The target was a DUF1877 domain-containing protein from Mycobacteriales.

Target sequence: MGIRYYAYPLHAADVPLAEGDPRQFVSADPLADAWGLDPGRPKPRMLYLDKAWRPLQLLFAEAATGEDPPISAQLVAGRVWQSGQGWWEPHISVLPPEQVAAIARDIVRFGPVDQATAERIDRLGPSADYVNDYLVRAQEFTAEIARDGLGLVYMIG

Starting nanobody, numbered sequentially along the chain: ELQLVESGGGLVQAGGSLTVSCAASGFTSGIDIMGWSRQAPGKERELVAAIMKYGSTYYADTVKGRFTISRDNAKNTLYLQMNSLKPEDTAMYYCAATLEYRRSTSGTNKQYWGQGTQVTVSG

A model of the two together, with the target as the first chain:
């Protein structure tokens, strides 16, 4: 279907372990987590951005001052590579609590984008409503986990 | 609070078709994901199909190719078209929904469930 974004809160004490082996801190089935409809099992605490990580990446890149992207760009900074063997390798990144807090403070300055802006940052991409919906989700999630003193691990893949 | 009401269940012969519907009311602007689960007598409830706000779908292997989930966001209505029905599809079918993260209780996402509609496949 497509390349999607998943993020999970990370306790500060786990950051060094996660940097050494980030896959251990991402669910075995992030898409099932994003569905959140397994009977008798609460949806885990997570940020799911669907395919909106790409238009958000472009939105943040456009806000760069010179060569300095905004700190918010770190939330979606990954690239996804197809290996030389035809394999698909996801991007996984760890953000410690201080980075999450900085992102949470910065990301509130973005949006809402109008349709002209949405089309400019991704001509063949989604509607402004789609981009704004996921931007708001990212803003609210980072604010909440920053308040709790948490980092995050995210996967694009 | 969000309420879900299923309809369209009934008795159908094996090989037949049936559509069940779910009308959402109350706080519908926060709905993110909707889906169908089913529970046969003596079995645990299982997820059958789900659909995200922007159209991505999931199907259990036992129903792939036979069942189609769709949603009409303007009417806040979820549908499950069931074709090539088998006696094994006999169950109470429940509509389910989750809210966007910002609309859930702190640190958890609440699942909302309807009361169910019975589908019985004979023959």
């Amino acid at each position: 279907m497509g390349i999607r974004y998943y993020a999970y809160p990370l306790h500060a004490a786990d950051v060094p372990l996660a940097e050494g082996d980030p896959r251990q801190f991402v669910s075995a089935d992030p898409l099932a987590d994003a569905w959140g409809l397994d009977p008798g099992r609460p949806k885990p605490r997570m940020l799911y951005l669907d395919k909106a990580w790409r238009p958000l990446q472009l939105l943040f890149a456009e806000a760069a001052t010179g060569e300095d992207p905004p700190i918010s760009a770190q939330l979606v900074a990954g690239r996804v590579w197809q290996s030389g063997q035809g394999w698909w390798e996801p991007h996984i990144s760890v953000l410690p609590p201080e980075q999450v807090a900085a992102i949470a403070r910065d990301i509130v300055r973005f949006g809402p984008v109008d349709q002209a802006t949405a089309e400019r940052i991704d001509r063949l991409g989604p509607s402004a409503d789609y981009v704004n919906d996921y931007l708001v989700r990212a803003q609210e999630f980072t604010a909440e986990i920053a308040r709790d003193g948490l980092g995050l691990v995210y996967m694009i893949g | 609070e969000l309420q879900l009401v299923e309809s369209g269940g009934g008795l159908v012969q094996a090989g037949g078709s049936l559509t069940v519907s779910c009308a959402a009311s109350g706080f519908t602007s926060g709905i993110d994901i909707m889906g169908w689960s089913r529970q046969a007598p003596g079995k645990e409830r299982e997820l059958v199909a789900a659909i995200m706000k922007y159209g991505s779908t999931y199907y259990a292997d036992t129903v792939k190719g036979r069942f189609t989930i769709s949603r009409d966001n303007a009417k806040n209505t979820l549908y499950l078209q069931m074709n090539s029905l088998k006696p094994e599809d006999t169950a109470m079918y429940y509509c389910a929904a989750t809210l966007e993260y910002r609309r859930s209780t702190s640190g958890t996402n609440k699942q909302y469930w309807g009361q169910g509609t019975q589908v019985t496949v004979s023959g």

All structures and outcomes below are computed predictions, and none was measured experimentally.

The first variant changed binder Asp32 to Asn, Met52 to Leu, Ser56 to Thr and Tyr101 to Arg. Asp32 had formed a salt bridge with target Arg137, Met52 had packed against Trp35 and Tyr48, Ser56 had grazed Trp35 and Asp50, and Tyr101 had contacted the target's Arg45, Phe141 and Glu144. Compared with its parent, the best design so far, the variant was predicted to bind more weakly. It could not be placed reliably on the target, and no single mutation could be blamed.

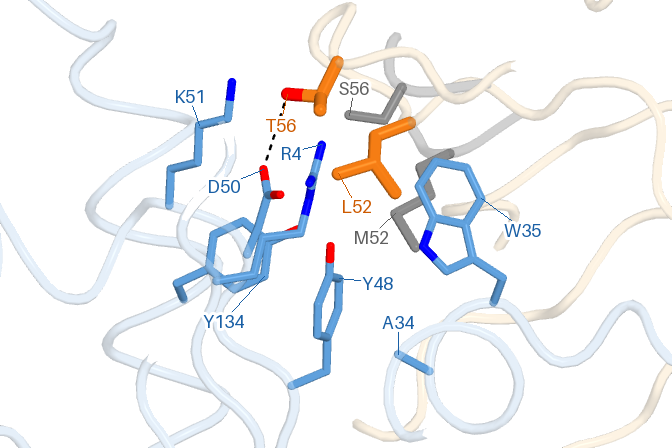
Met52 to Leu and Ser56 to Thr near target Trp35, Tyr48 and Asp50, with old side chains gray, new ones orange and target residues blue. In every panel, a dashed line is a polar contact in that particular model; only those that persist from model to model count as bonds in the text.

Thr98 to Asp and Thr108 to Glu altered the binder's CDR3 loop, where Thr98 had rested on target Leu37 and Thr108 had lacked a stable partner. With these introduced, predicted affinity fell. No dependable pose emerged, although a charge beside hydrophobic Leu37 was a plausible cost.

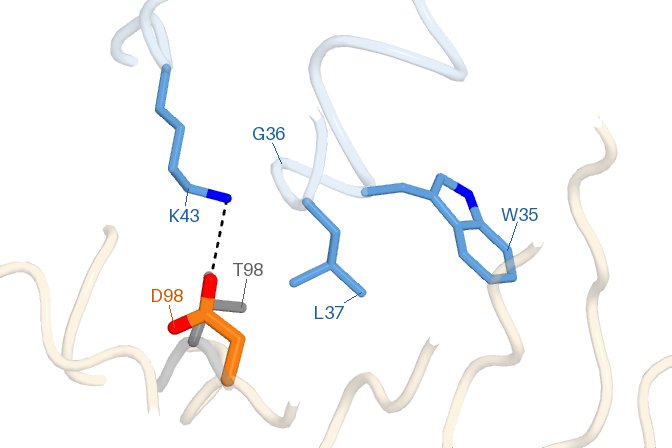
Thr98 to Asp beside target Trp35, Leu37 and Lys43.

Gln111 to Glu replaced a binder amide that had hydrogen-bonded to the backbone of target Gly36, Asp38 and Arg41. The nanobody was now expected to bind less readily. Its placement was uncertain, but a likely explanation was that a carboxylate cannot donate hydrogen bonds to backbone carbonyls.

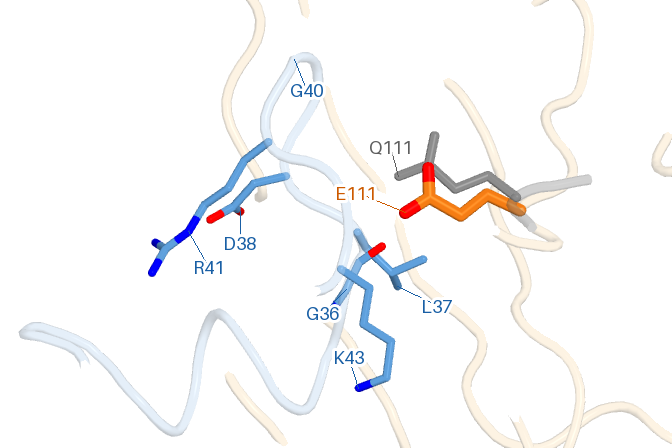
Gln111 to Glu at the target loop containing Gly36, Asp38 and Arg41.

Arg102 to His changed a CDR3 residue that had formed a salt bridge with target Glu140. Variant and parent were predicted to bind about equally, and the parent was kept. Histidine lay against target Val136 and Glu140, suggesting that the salt bridge was dispensable or that packing compensated for it.

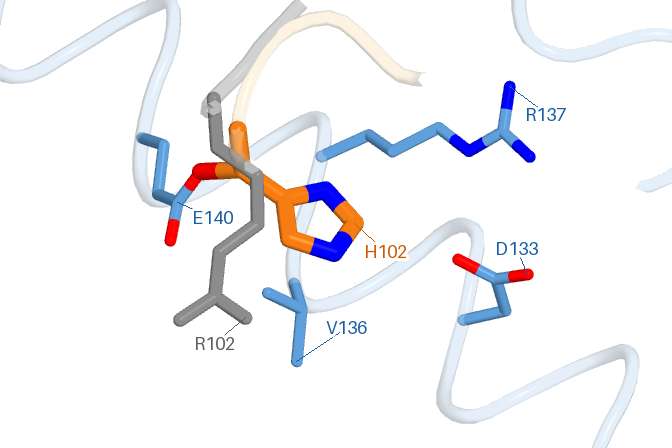
Arg102 to His near target Val136 and Glu140.

Met52 to Tyr was paired with Asn109 to Ser. Binder Met52 had contacted target Trp35 and Tyr48, and Asn109 had touched Lys43. Modelled affinity dropped, and no convincing complex formed. The rigid ring may have fitted poorly where flexible methionine had sat, but the two effects were not separated.

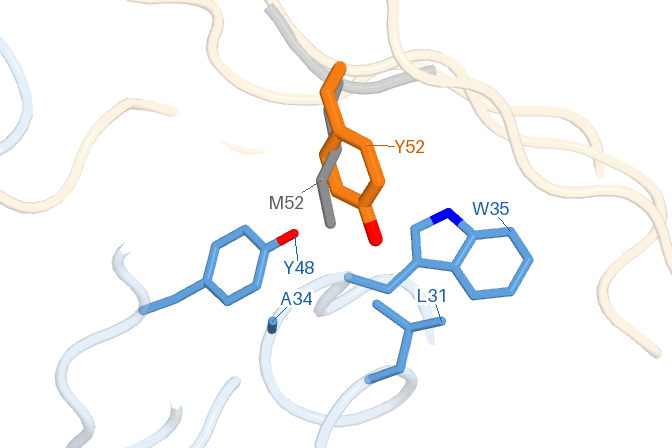
Met52 to Tyr among target Leu31, Ala34, Trp35 and Tyr48.

The next variant combined Ile33 to Met, Ala96 to Asp, Tyr101 to Thr and Arg102 to Leu. On the target, Ile33 had met Trp35 and Leu37, Ala96 had brushed Leu37, Tyr101 had engaged Arg45, Phe141 and Glu144, and Arg102 had paired with Glu140. This binder was predicted to bind less readily. Without a trustworthy pose the cause remained open, though an aspartate had again been introduced near Leu37.

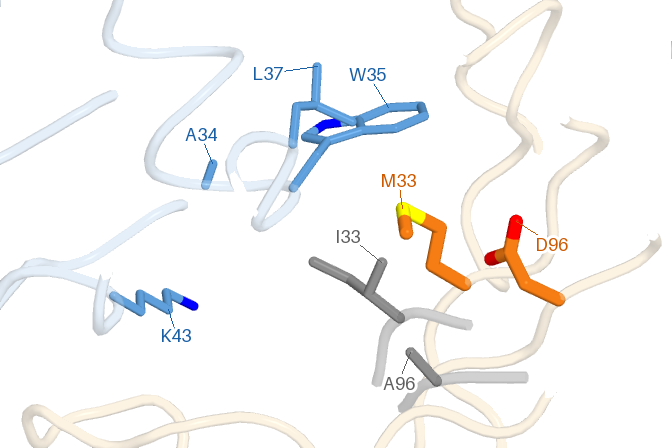
Ile33 to Met and Ala96 to Asp around target Trp35 and Leu37.

Tyr101 to Leu and Asn109 to Tyr changed, respectively, the binder's partner for target Arg45, Phe141 and Glu144 and its partner for Lys43. Against the parent, still the starting nanobody, computed binding was weaker. The geometry was too uncertain to show which mutation was responsible.

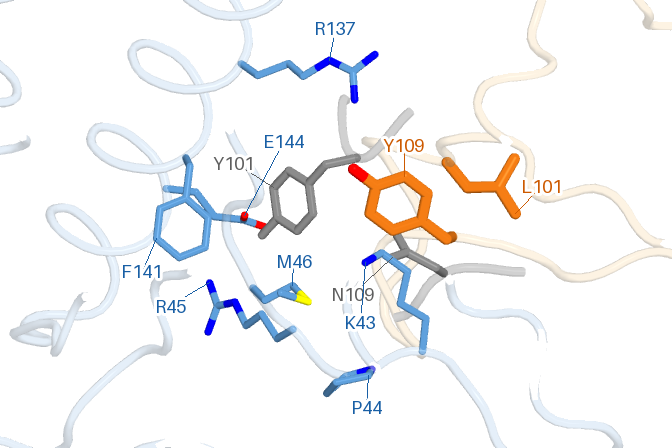
Tyr101 to Leu and Asn109 to Tyr with target Lys43, Arg45, Phe141 and Glu144.

Ile33 to Val shortened a CDR1 side chain that had packed against target Trp35 and Leu37. With this mutation, predicted affinity rose, and the variant became the parent. Valine kept both partners, so the contacts alone did not explain the gain. The smaller branched side chain may have fitted this hydrophobic patch more comfortably.

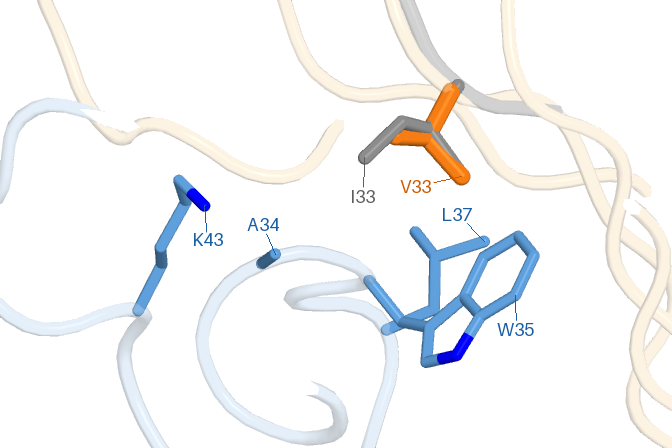
Ile33 to Val beside target Trp35 and Leu37.

Gln111 to Asp put a shorter, acidic residue where the binder had hydrogen-bonded to the backbone of target Gly36, Asp38 and Arg41. The nanobody was now expected to bind less readily. Aspartate only skimmed Gly36 and Leu37, although binder Arg102 gained contact with target Val136. The lost bonds supported the inference that position 111 needed a hydrogen-bond donor.

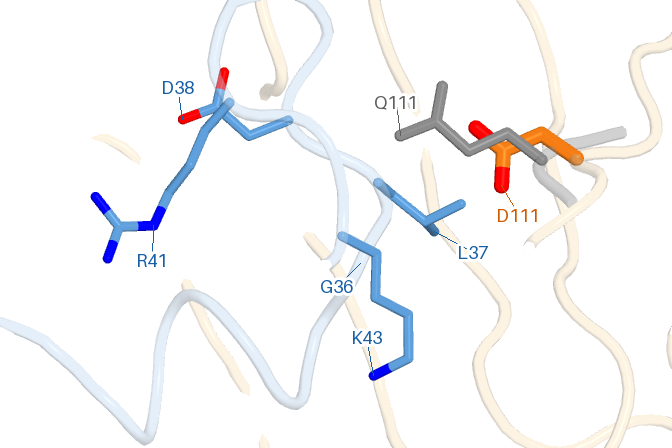
Gln111 to Asp near target Gly36, Leu37, Asp38 and Arg41.

Tyr101 to Glu removed a binder ring that, in this parent, had lain against target Phe141 and hydrogen-bonded to Glu144. The variant roughly matched the parent in predicted binding and was not adopted. Glutamate found no lasting partner, implying that the tyrosine contributed less than its contacts suggested.

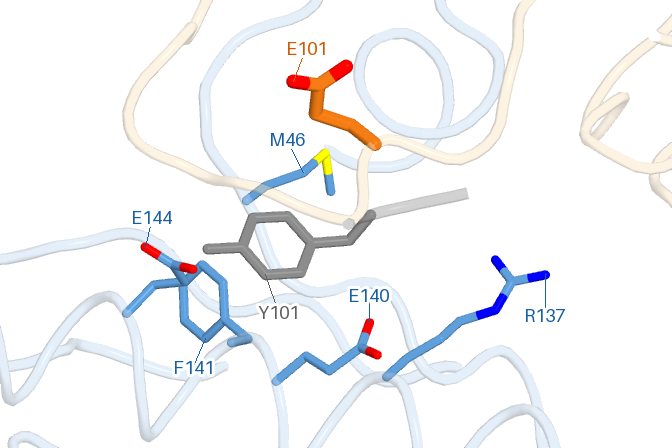
Tyr101 to Glu near target Phe141 and Glu144.

Tyr54 to Arg replaced a CDR2 ring that had nestled against target Tyr130, Asp133 and Tyr134 and hydrogen-bonded to Asp133. With arginine introduced, computed affinity fell. Arg54 formed a salt bridge with Asp133 but touched neither tyrosine. Binder Tyr101 gained packing against target Arg45, while Lys53 and Glu100 lost their salt bridges to Asp133 and Arg137. The new charge pair apparently could not repay the lost aromatic packing and neighbouring bridges.

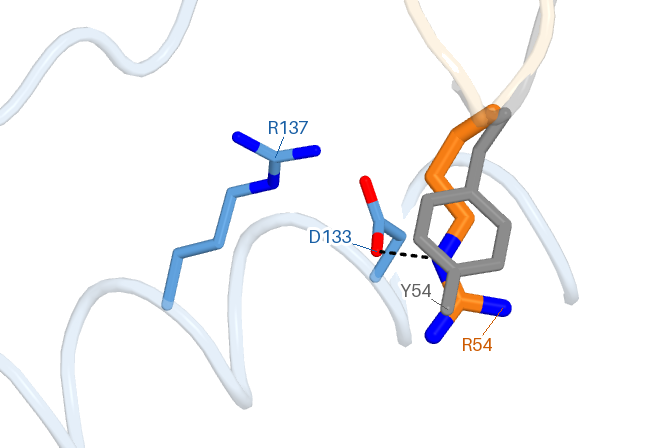
Tyr54 to Arg with target Asp133 and Arg137, the parent overlaid on the variant's pose.

Glu100 to Pro was combined with Tyr101 to Glu. Binder Glu100 had bridged to target Arg137 while lying near the like-charged Asp133, and Tyr101 had contacted Phe141 and Glu144. The nanobody was predicted to bind much as before, so the parent stayed. Pro100 made no stable contact and Glu101 only glancing ones. Elsewhere, binder Ala96 gained target Leu37, Gln111 lost its bond to Asp38, and Trp113 left Pro39. Relief of charge repulsion may have helped offset the losses.

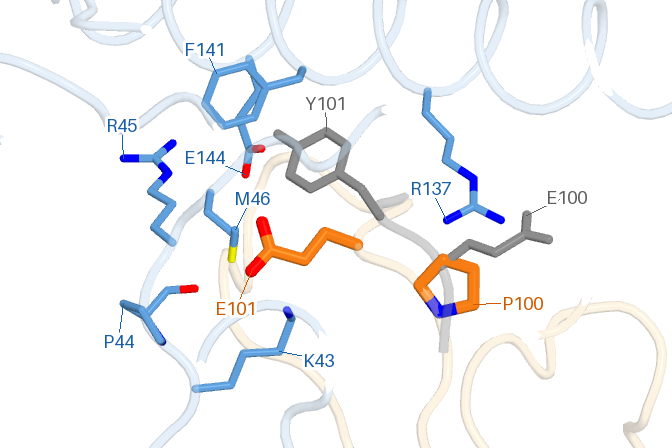
Glu100 to Pro and Tyr101 to Glu near target Arg137, Phe141 and Glu144.

Lys53 to Val removed a CDR2 charge that had paired with target Asp133 while sitting near the positive Arg137. Relative to the parent, predicted binding was weaker. Valine made no persistent contact, and binder Tyr101 lost its hold on target Glu144. The salt bridge seemed to be worth more than any repulsion from Arg137 cost.

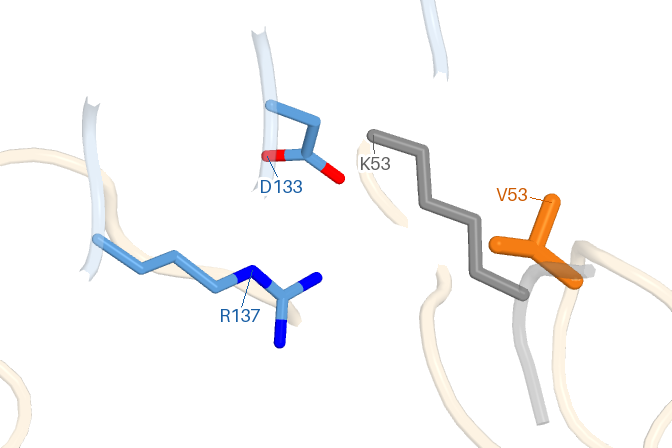
Lys53 to Val near target Asp133 and Arg137.

Another CDR3 variant carried Tyr101 to Glu, Arg102 to Gly, Thr105 to Ser and Gln111 to Arg. Tyr101 had contacted target Phe141 and Glu144, Arg102 had only grazed Glu140 and Glu144, Thr105 had lacked a regular partner, and Gln111 had held the backbone of Gly36, Asp38 and Arg41. Modelled affinity rose, and all four mutations were carried forward.

Arg111, also a donor, preserved the backbone bonds, and Ser105 hydrogen-bonded to target Glu144, whereas Glu101 and Gly102 had no consistent contacts. Binder Ala96 settled against target Leu37, Arg103 gained a salt bridge to Asp133 while nearing Arg137, and Glu100 lost its bridge to Arg137. Glycine may have let the loop rearrange, but no mutation could be credited alone.

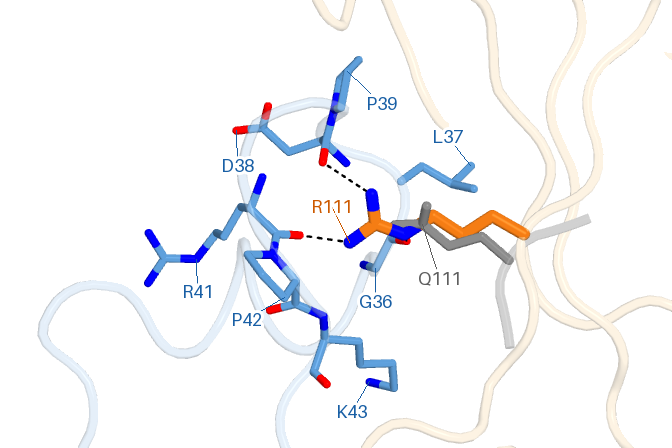
Gln111 to Arg beside target Gly36, Asp38, Arg41 and Lys43.

Glu100 to Pro was then paired with Asn109 to Gln. Binder Glu100 by now had no stable partner, while Asn109 had leaned on target Lys43. The variant was expected to bind more readily and became the parent. Gln109 made no lasting contact, but Pro100 and Asp32 packed against target Arg137 in place of binder Arg103, and Glu101 reached target Arg45. Proline had brought no net gain in its earlier pairing, so any benefit from it probably depended on the surrounding loop.

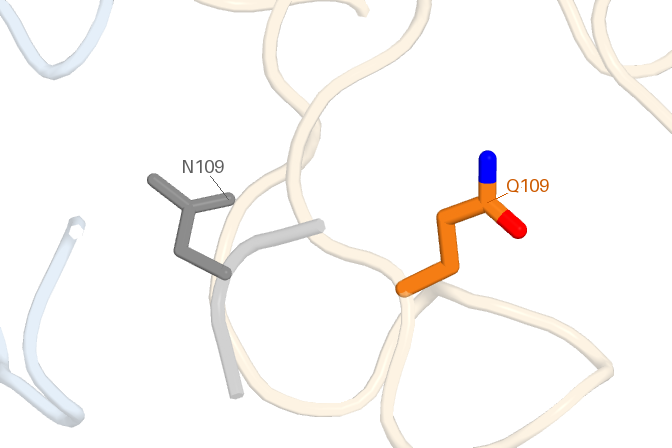
Asn109 to Gln, with the parent overlaid on the variant's pose and no target residue near enough to draw.

Tyr58 to Val shrank a CDR2 residue that had rested on target Trp35. Predicted affinity held about steady, and the parent was retained. Valine still reached Trp35, joined by binder Ser56, while binder Leu47 lost contact with target Asp38. A smaller hydrophobic side chain appeared sufficient here.

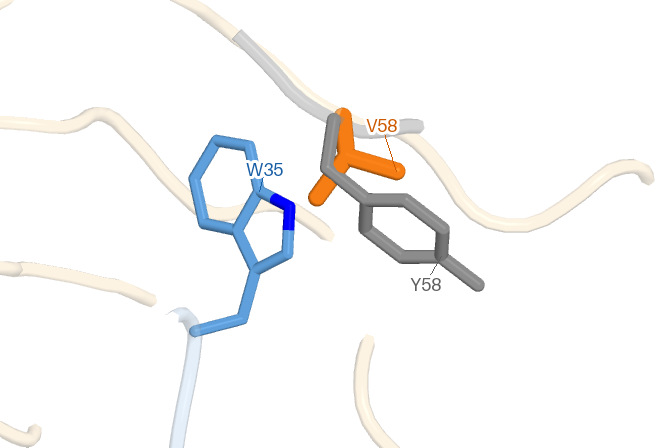
Tyr58 to Val beside target Trp35.

Glu101 to Pro was combined with Arg111 to Gln. Binder Glu101 had packed against target Arg45 and Phe141, near the like-charged Glu144. Arg111 had contacted target Lys43 as well as the backbone of Gly36, Asp38 and Arg41. The nanobody was now predicted to bind far less readily. Pro101 met target Met46 instead, and Gln111 kept the backbone bonds but not Lys43. Binder Lys110 also lost Lys43, Gln109 gained it, and Leu47 lost Asp38. Proline may have distorted the loop, or arginine's reach may have mattered, but neither was tested alone.

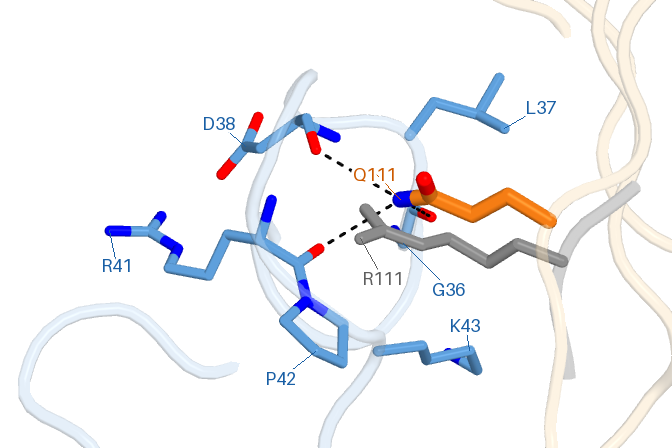
Arg111 to Gln near target Gly36, Asp38, Arg41 and Lys43.

The best design overall therefore carried Ile33 to Val, Glu100 to Pro, Tyr101 to Glu, Arg102 to Gly, Thr105 to Ser, Asn109 to Gln and Gln111 to Arg. It was predicted to bind far better than the starting nanobody, with moderate confidence in the modelled interface.

Final sequence: ELQLVESGGGLVQAGGSLTVSCAASGFTSGIDVMGWSRQAPGKERELVAAIMKYGSTYYADTVKGRFTISRDNAKNTLYLQMNSLKPEDTAMYYCAATLPEGRSSSGTQKRYWGQGTQVTVSG

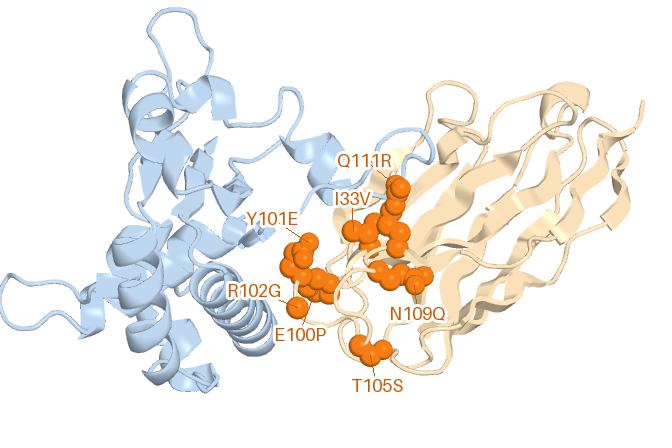
The final complex, with the target pale blue, the binder pale orange and side chains that differ from the start as orange spheres.

Overall, the predictions favored a binder that covered target Trp35 and Leu37 with uncharged, mostly hydrophobic side chains: Val33, Leu47, Ala50, Met52, Tyr58, Ala96 and Thr98. Valine was preferred to isoleucine at position 33 and tolerated at 58. On the target helix, they favored aromatic Tyr54 against Tyr130 and Tyr134 and positive Lys53 opposite Asp133. In the best model, binder Asp32 and Pro100 also met target Arg137, and Arg103 bridged Asp133 and Glu140. The target loop from Gly36 to Lys43 was best served by a long hydrogen-bond donor at binder position 111, with arginine in the best combination.

The predictions argued against acids at binder position 111, arginine in place of the ring at 54, and valine in place of the charge at 53. Aspartate near target Leu37, replacement of binder Met52 and proline at 101 also warranted caution, although each appeared only alongside other mutations.